A lone phenylalanine, the only aromatic residue in the site, sits on a loop beside a helical surface of small hydrophobic side chains edged by arginines. The target is an anti-sigma factor antagonist from Thermomonosporaceae, and the binder is a helical miniprotein of 72 residues. Nothing here is measured: structures and binding effects alike come from a model.

Target sequence: MARVEITETCGTLTFPDEVDVSNGEAILEQAMRLLGAGTPALILDLTGCAFCDSNGLNVITRSQVRATELGVPMWVVLPSRGIVRRVSDVAGLQRRVAIAPDVTTAREALAAAAHS

Starting binder: MFSEAELEELREMARDLLELMAIYAEFDPSLSPDNEEVVRAFFRRYFPVFSDDDNLSPEDAFEAAREILRRR

Predicted structure:
């Protein structure tokens, strides 16, 4: 399970240490619930995620598809190094989702877009 | 039949998928490029990360990868 934080400006989903077949579907459901409830923006925070297989990567990509359908801006925060960063780079994830180095940067980007 | 541009796209995806598999193999030695069933399953699981394009399939990328693997 991911940790959920909801504010008036965004929903934030903080990923656990590892994401695999045991928890990926549950985390996807959490993301879908936030989007379905009308969150104005979504942040997927993988800062604390040391391992992520296809289940975790699919949470990111499927959430982006849904966010786009709803017109909801979405940001992904990746750890600075390790397998999750390496995998993201090889998969070219930055071509499909907005990636920030930390949650503060993601929130600043969302705040800037809202006031433009 | 795929155009030359589409074939090159499939080869690039295949290279990236093989590179991805190599990263995960550092943690799971059963991910071996010598086992076609394993490679095919890996491609099926990870292909959606690379592409939303309904005209390309993980099987297409896998066939491109077979060409790459045979030449090594």

On binder helix 1, E19, L20, I23 and F27 cover the target patch formed by I83, R86, V87 and V90, while E26 pairs with target R86. Binder Y24 lies against target F51, D53, I83 and V87 and hydrogen bonds to the C52 backbone. On helix 2, Y46 rests on target D53, S54 and L57 and hydrogen bonds to the S54 backbone. Binder V49 and F50 meet target L57 and A91, respectively.

All swaps are in the binder, each made on the baseline, the best design so far.

## Variant 1

Under F27→Y/R45→D, interaction with the target is predicted to be favoured. Position 27 keeps a ring against target I83, and position 45 still only grazes target S54 and N58. The contacts do not explain the gain, and neither swap is isolated. Both enter the baseline.

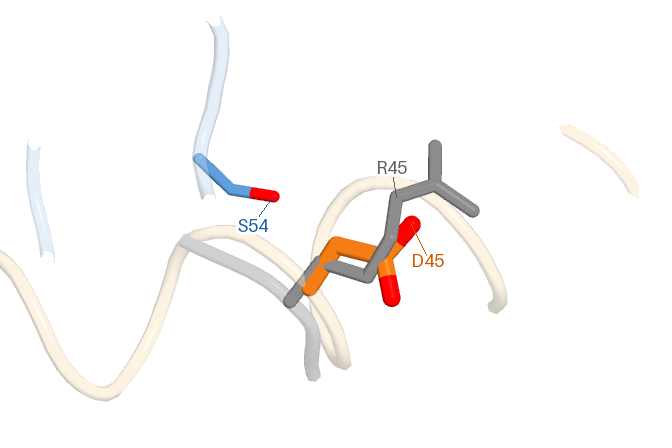
R45→D near target S54, with the old side chain gray, the new one orange and target residues blue. The close-ups each come from a single predicted structure, whose polar contacts are dashed; the text follows the consensus of the predictions, so the two can differ.

## Variant 2

Within the binder, D16→E/L20→Y sharply decreases predicted affinity. On helix 1, E16 gains packing on target V90 and a salt bridge to R95. Y20 keeps leucine's contacts and hydrogen bonds to the target V87 backbone, but binder F50 loses target A91. The larger ring may crowd the space between the binder's helices. The baseline stands.

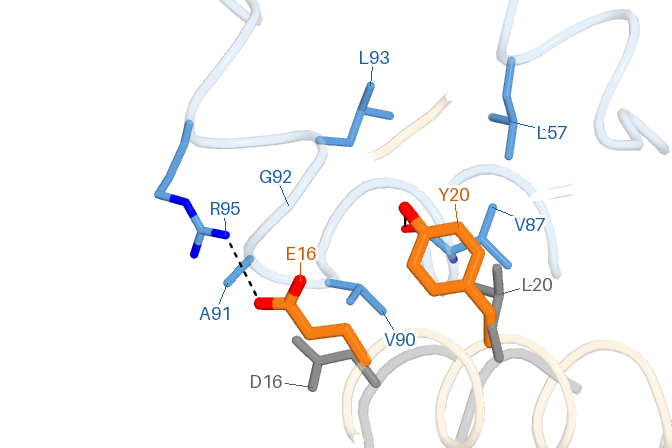
L20→Y and D16→E with target V87, V90, A91 and R95.

## Variant 3

If I had to sum up the prediction for L10→I/L20→M/F43→V/L56→I in a word, it'd be better. Only position 20 steadily touches the target, keeping V87 and trading V90 for A91, while binder I23 gains target V87. Flexible methionine may fit this patch more comfortably, though the other swaps could contribute. All four are carried forward.

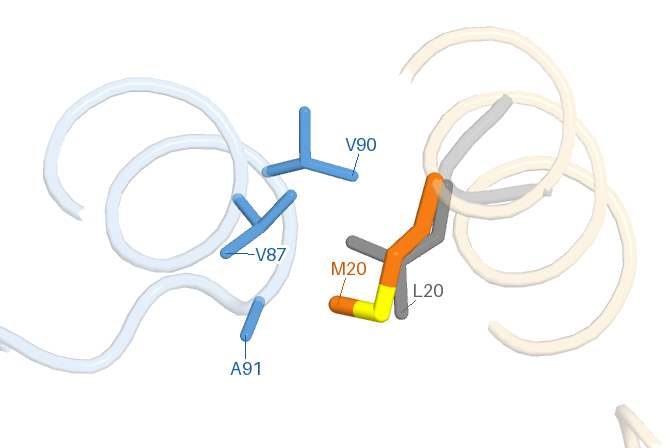
L20→M with target V87, V90 and A91.

## Variant 4

I'd call M20→F/Y24→L a heavy loser for predicted binding. The model cannot place this variant reliably, so its contacts are unknown. Leucine lacks the hydroxyl that reaches target C52, and phenylalanine may be too rigid beside target V87 and A91. Neither is kept.

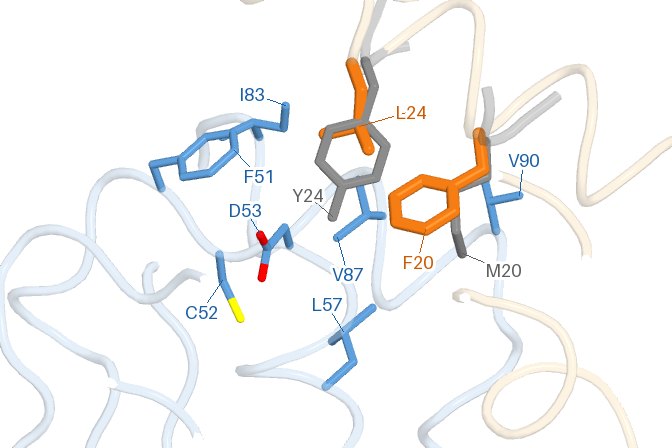
Y24→L and M20→F with target F51, C52, I83 and V87.

## Variant 5

After E19→W/V49→Q/F50→I/D52→W, the binder is expected to lose much affinity relative to the baseline, which stays. No dependable pose emerges. Glutamine puts a polar group where valine meets target L57, and the tryptophans add bulk near target V90 and V65, any of which could hurt.

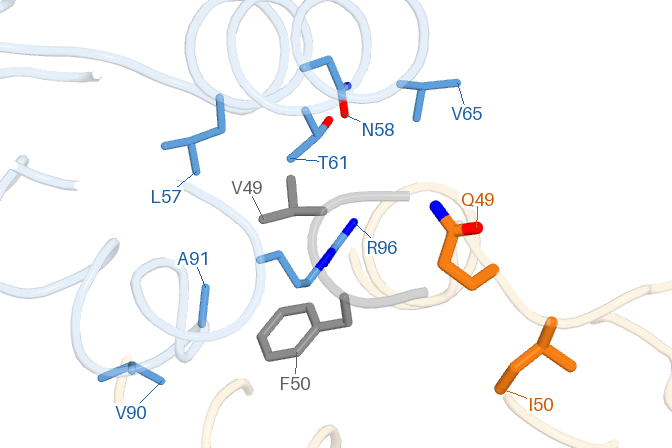
V49→Q and F50→I, laid onto the baseline pose, with target L57, A91 and R96.

## Variant 6

The E19→W/M20→L/Y46→H/V49→M variant is predicted to bind far more weakly than the baseline, and is dropped. W19 still meets target V90, L20 recovers its original contacts, and M49 adds target T61 and A91. H46, however, retains only packing on target S54, giving up D53, L57 and the hydrogen bond. I suspect the shorter ring, though it is not tested alone.

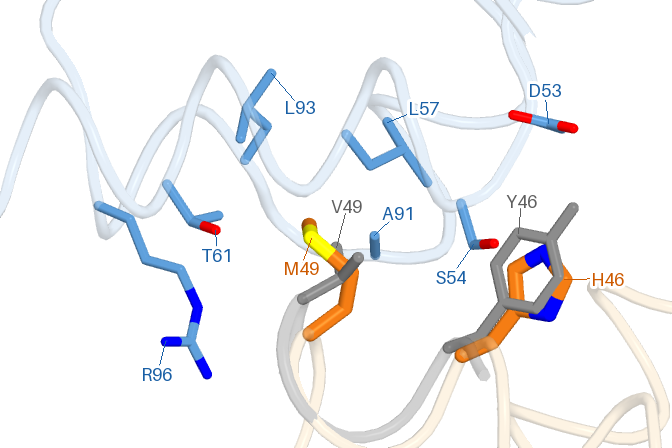
V49→M and Y46→H with target D53, S54, L57, T61 and A91.

## Variant 7

Under D16→Y/Y24→I/V49→E/F50→L, the modelled interaction is strongly disfavoured, and the binder's placement is uncertain. Isoleucine cannot reproduce tyrosine's bond to target C52, and glutamate brings charge to a hydrophobic contact with target L57. Both are plausible costs. The baseline holds.

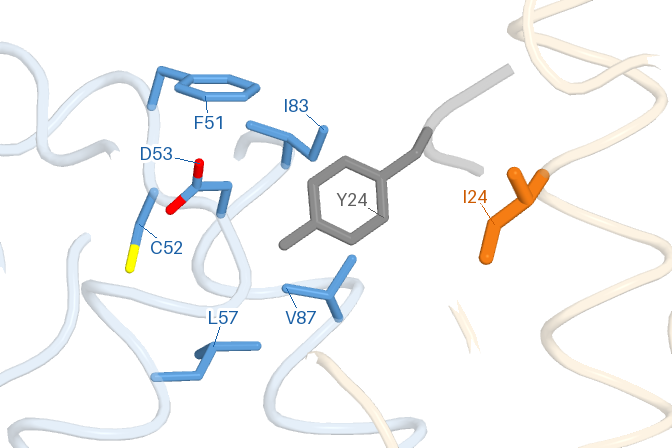
Y24→I, laid onto the baseline pose, with target F51, C52, D53 and I83.

## Variant 8

The E19→D/M20→R/I23→S/F50→Y change greatly decreases computed affinity and is discarded. There is no trustworthy pose to read. In the baseline, M20 and I23 together cover target I83, V87 and A91, a nonpolar surface that charged arginine and small, polar serine probably suit poorly.

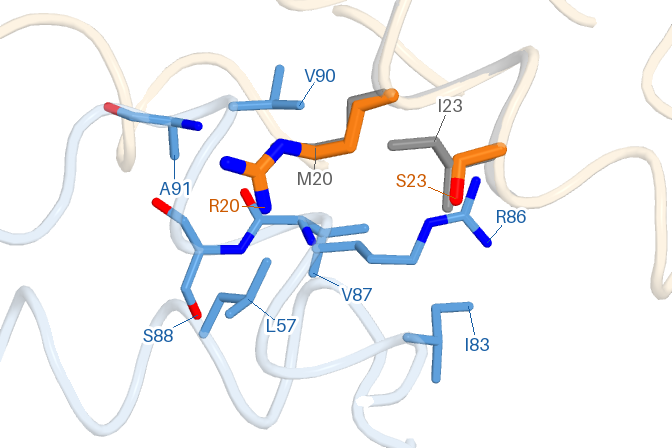
M20→R and I23→S, laid onto the baseline pose, with target I83, R86, V87 and A91.

## Variant 9

Summed up briefly, Y24→V/D45→Q is predicted to be much worse. V24 loses the target's F51 loop and only brushes I83 and V87. Binder I23 also loses target I83 and V87, and binder Y46 loses target L57. New hydrogen bonds from Q45 to target S54 apparently cannot compensate, so the baseline remains.

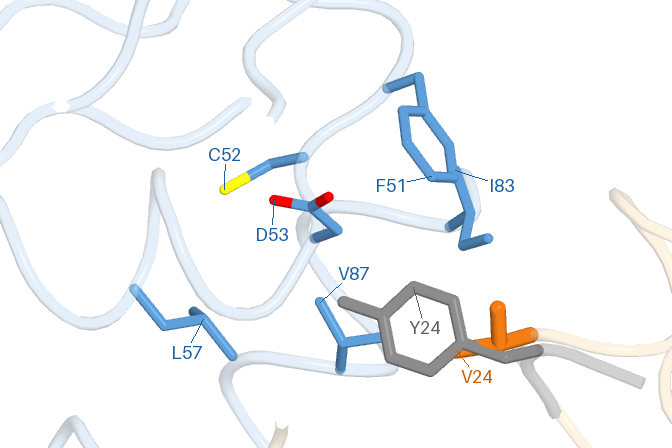
Y24→V with target F51, C52, D53, I83 and V87.

## Variant 10

I'd call I23→R/Y24→V a predicted loser by a wide margin, and it is set aside. The model settles on no clear pose. Both original side chains cover target I83 and V87, so charging one and shortening the other likely strips helix 1 of its central packing.

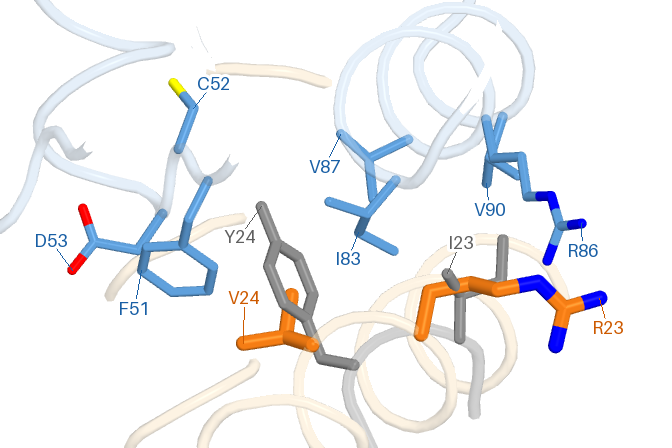
Y24→V and I23→R with target F51, I83, R86 and V87.

## Variant 11

After E19→V/D45→E, predicted affinity is roughly level with the baseline, which is retained. Valine meets target V90 just as glutamate does. The longer E45 reaches target S54 and hydrogen bonds to it, but also approaches the like charge of target D53. These effects may cancel.

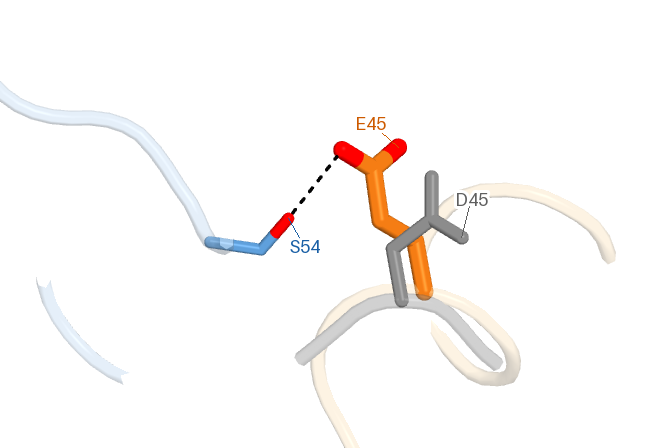
D45→E beside target S54.

## Variant 12

The E19→R/Y24→D/Y46→Q/F50→V variant is expected to bind much more weakly and is not kept. Its pose is unresolved. Both tyrosines that bond to the target backbone are gone, and D24 would put a negative charge near target D53, which may compound the loss.

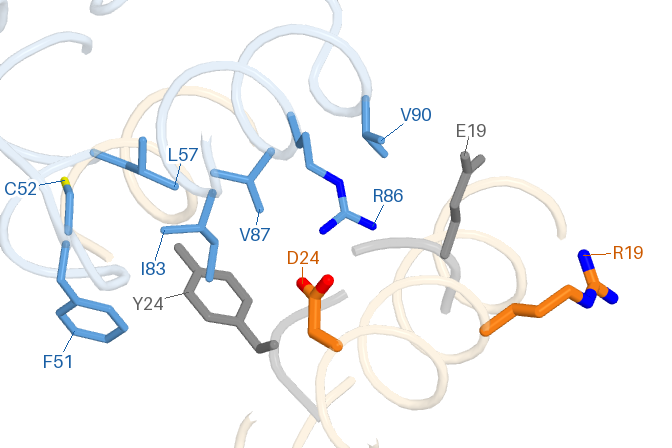
Y24→D and E19→R, laid onto the baseline pose, with target F51, C52, R86 and V90.

## Variant 13

Under E19→F/E26→I/Y27→F/Y46→L, binding is predicted to be heavily disfavoured, with no reliable placement. Isoleucine cannot form the salt bridge to target R86, and leucine has no hydroxyl for the target S54 backbone. Added hydrophobicity seems a poor substitute for these polar contacts. The baseline is unchanged.

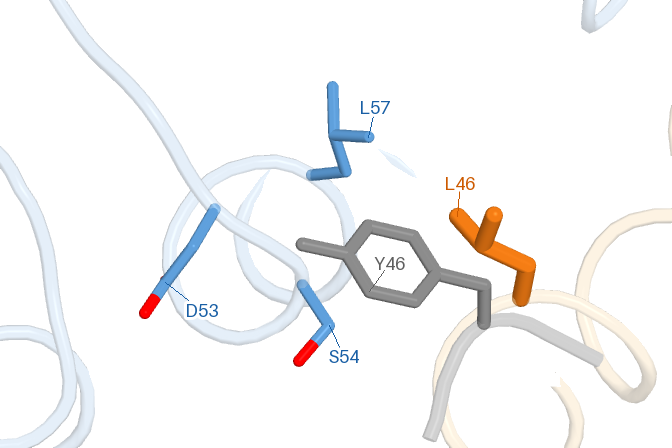
Y46→L, laid onto the baseline pose, with target D53, S54 and L57.

## Variant 14

Within the binder, D16→L/Y24→K/Y27→L/D52→F steeply lowers modelled affinity, and the pose shifts. K24 still touches target F51 but loses C52 and pairs with target E18 and D20. L27 leaves target I83, while L16 spreads over the target's I83 to V90 patch and F52 reaches target T61, A91 and R96. These new contacts belong to a different arrangement, which is not carried forward.

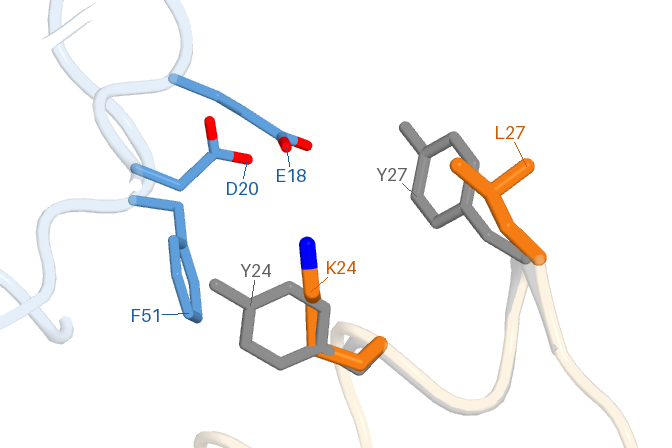
Y24→K and Y27→L, with the old binder laid onto the new pose, near target E18, D20 and F51.

## Variant 15

In a word, the prediction for D45→Q/P48→K is neutral, and the baseline stays. Q45 gains packing and a hydrogen bond at target S54, while position 48 on helix 2 remains marginal to the interface. Since glutamine is tolerated here, Y24→V is the likelier cause of the loss in variant 9.

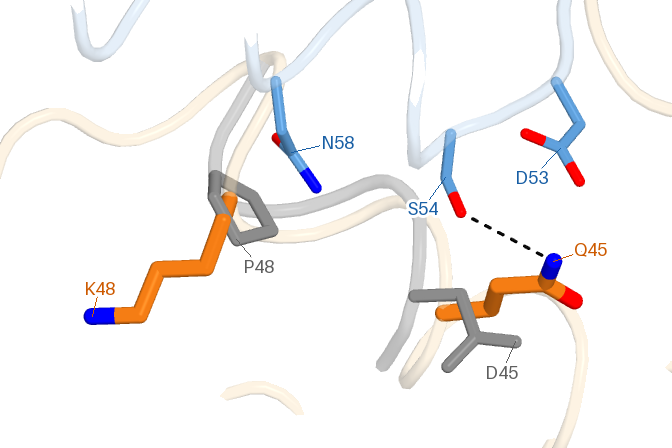
D45→Q and P48→K with target D53, S54 and N58.

## Variant 16

I'd call E12→N/M13→I/F50→V/P58→A a winner for predicted binding, and it becomes the baseline. V50 keeps target A91, though the backbone hydrogen bond that F50 makes to target R96 in the previous baseline is gone. Binder M20 shifts from target V87 to V90. Positions 12 and 13 on helix 1 and 58 on helix 3 make no lasting target contact. The contacts leave the gain unexplained, but position 50 evidently needs no ring in this setting.

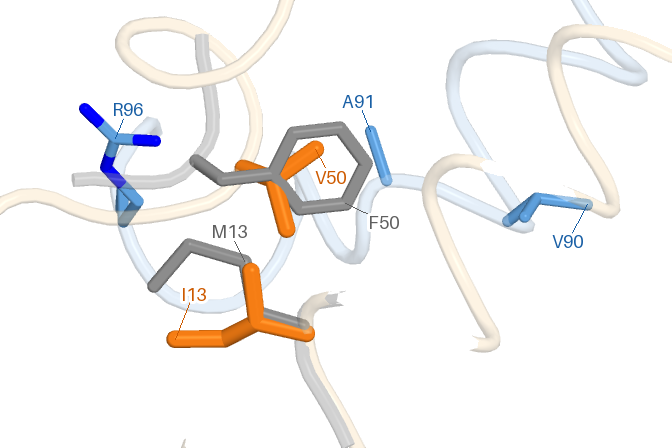
F50→V and M13→I with target V90, A91 and R96.

## Variant 17

After M1→S/R15→E/D16→T/D54→P, the binder shows near parity with the baseline in computed affinity, and the swaps are not adopted. Of these, only T16 engages the target, at V90. Binder M20 and I23 gain target V87 and V90, respectively, but binder V50 loses target A91, perhaps an even trade.

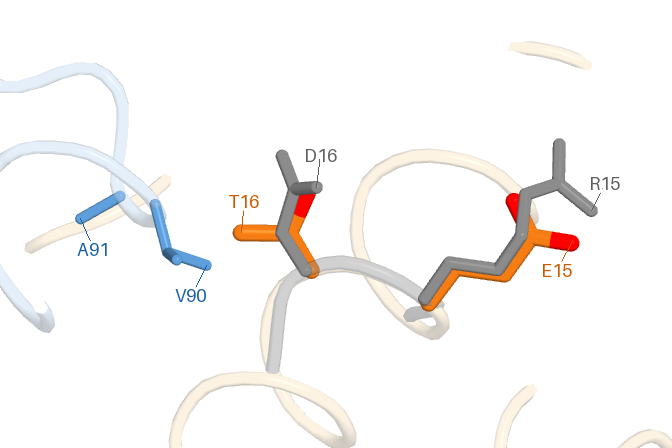
D16→T and R15→E with target V90 and A91.

## Variant 18

The E19→M/E26→W/D45→N/Y46→H variant is predicted to bind far more weakly, so the baseline holds. No convincing complex forms in the model. Tryptophan removes the charge that pairs with target R86, and histidine may again fail to span target D53, S54 and L57, as in variant 6.

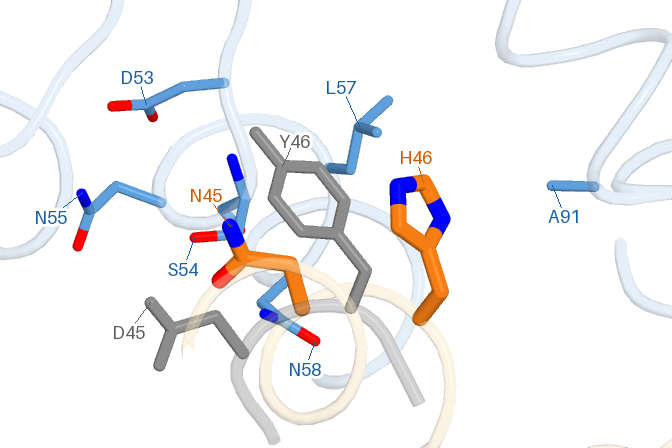
Y46→H and D45→N, laid onto the baseline pose, with target D53, S54, L57 and N58.

## Variant 19

Under D16→L/E19→D/E26→W/Y46→E, the computed interaction is strongly disfavoured, and the variant is dropped. Its pose is too uncertain to interpret. Target R86 again loses its partner, and glutamate replaces a ring beside target D53, where repulsion is plausible.

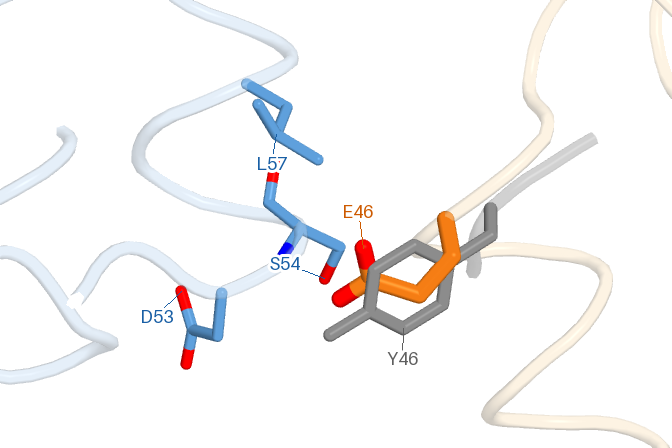
Y46→E, laid onto the baseline pose, with target D53, S54 and L57.

## The resulting design

The best design overall is variant 16, which carries L10→I/E12→N/M13→I/L20→M/F27→Y/F43→V/R45→D/F50→V/L56→I/P58→A. Its predicted binding is far better than the starting binder's, and its interface is modelled with confidence.

Final binder: MFSEAELEEIRNIARDLLEMMAIYAEYDPSLSPDNEEVVRAFVRDYFPVVSDDDNISAEDAFEAAREILRRR

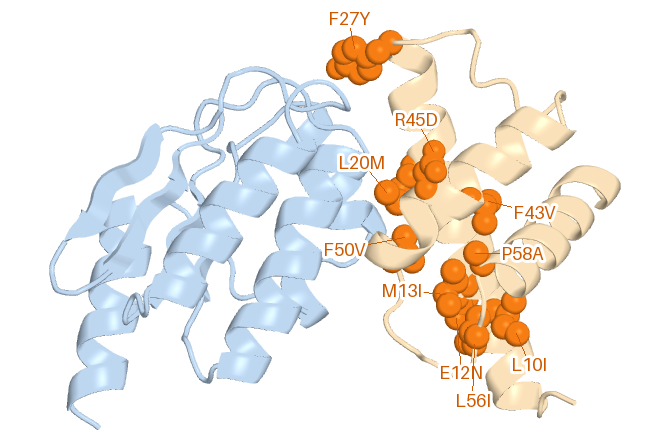
The whole final complex, with the target pale blue, the binder pale orange and side chains that differ from the start as orange spheres.

## What this target wants

The predictions favour tyrosines at binder positions 24 and 46, each combining ring packing with a hydrogen bond to the target backbone, at C52 and S54 respectively. Every variant replacing either fares far worse, although always alongside other swaps.

Around them, the predictions favour moderately sized hydrophobic side chains: M20 against target V90 and A91, I23 against target I83, R86 and V87, V49 against target L57, and V50 against target A91. At the edges, binder Y27 covers target I83, acidic E26 pairs with target R86, and the backbone of P48 and V49 hydrogen bonds to target R96. The value of E26 is less certain, since it is only ever replaced together with Y46. Binder positions 16, 19 and 45 accept some variety.

The modelled results argue against losing either key tyrosine, putting a ring or a charge at binder position 20, or making position 23 or 49 polar. In these predictions, extra contacts elsewhere never make up for disturbing that core.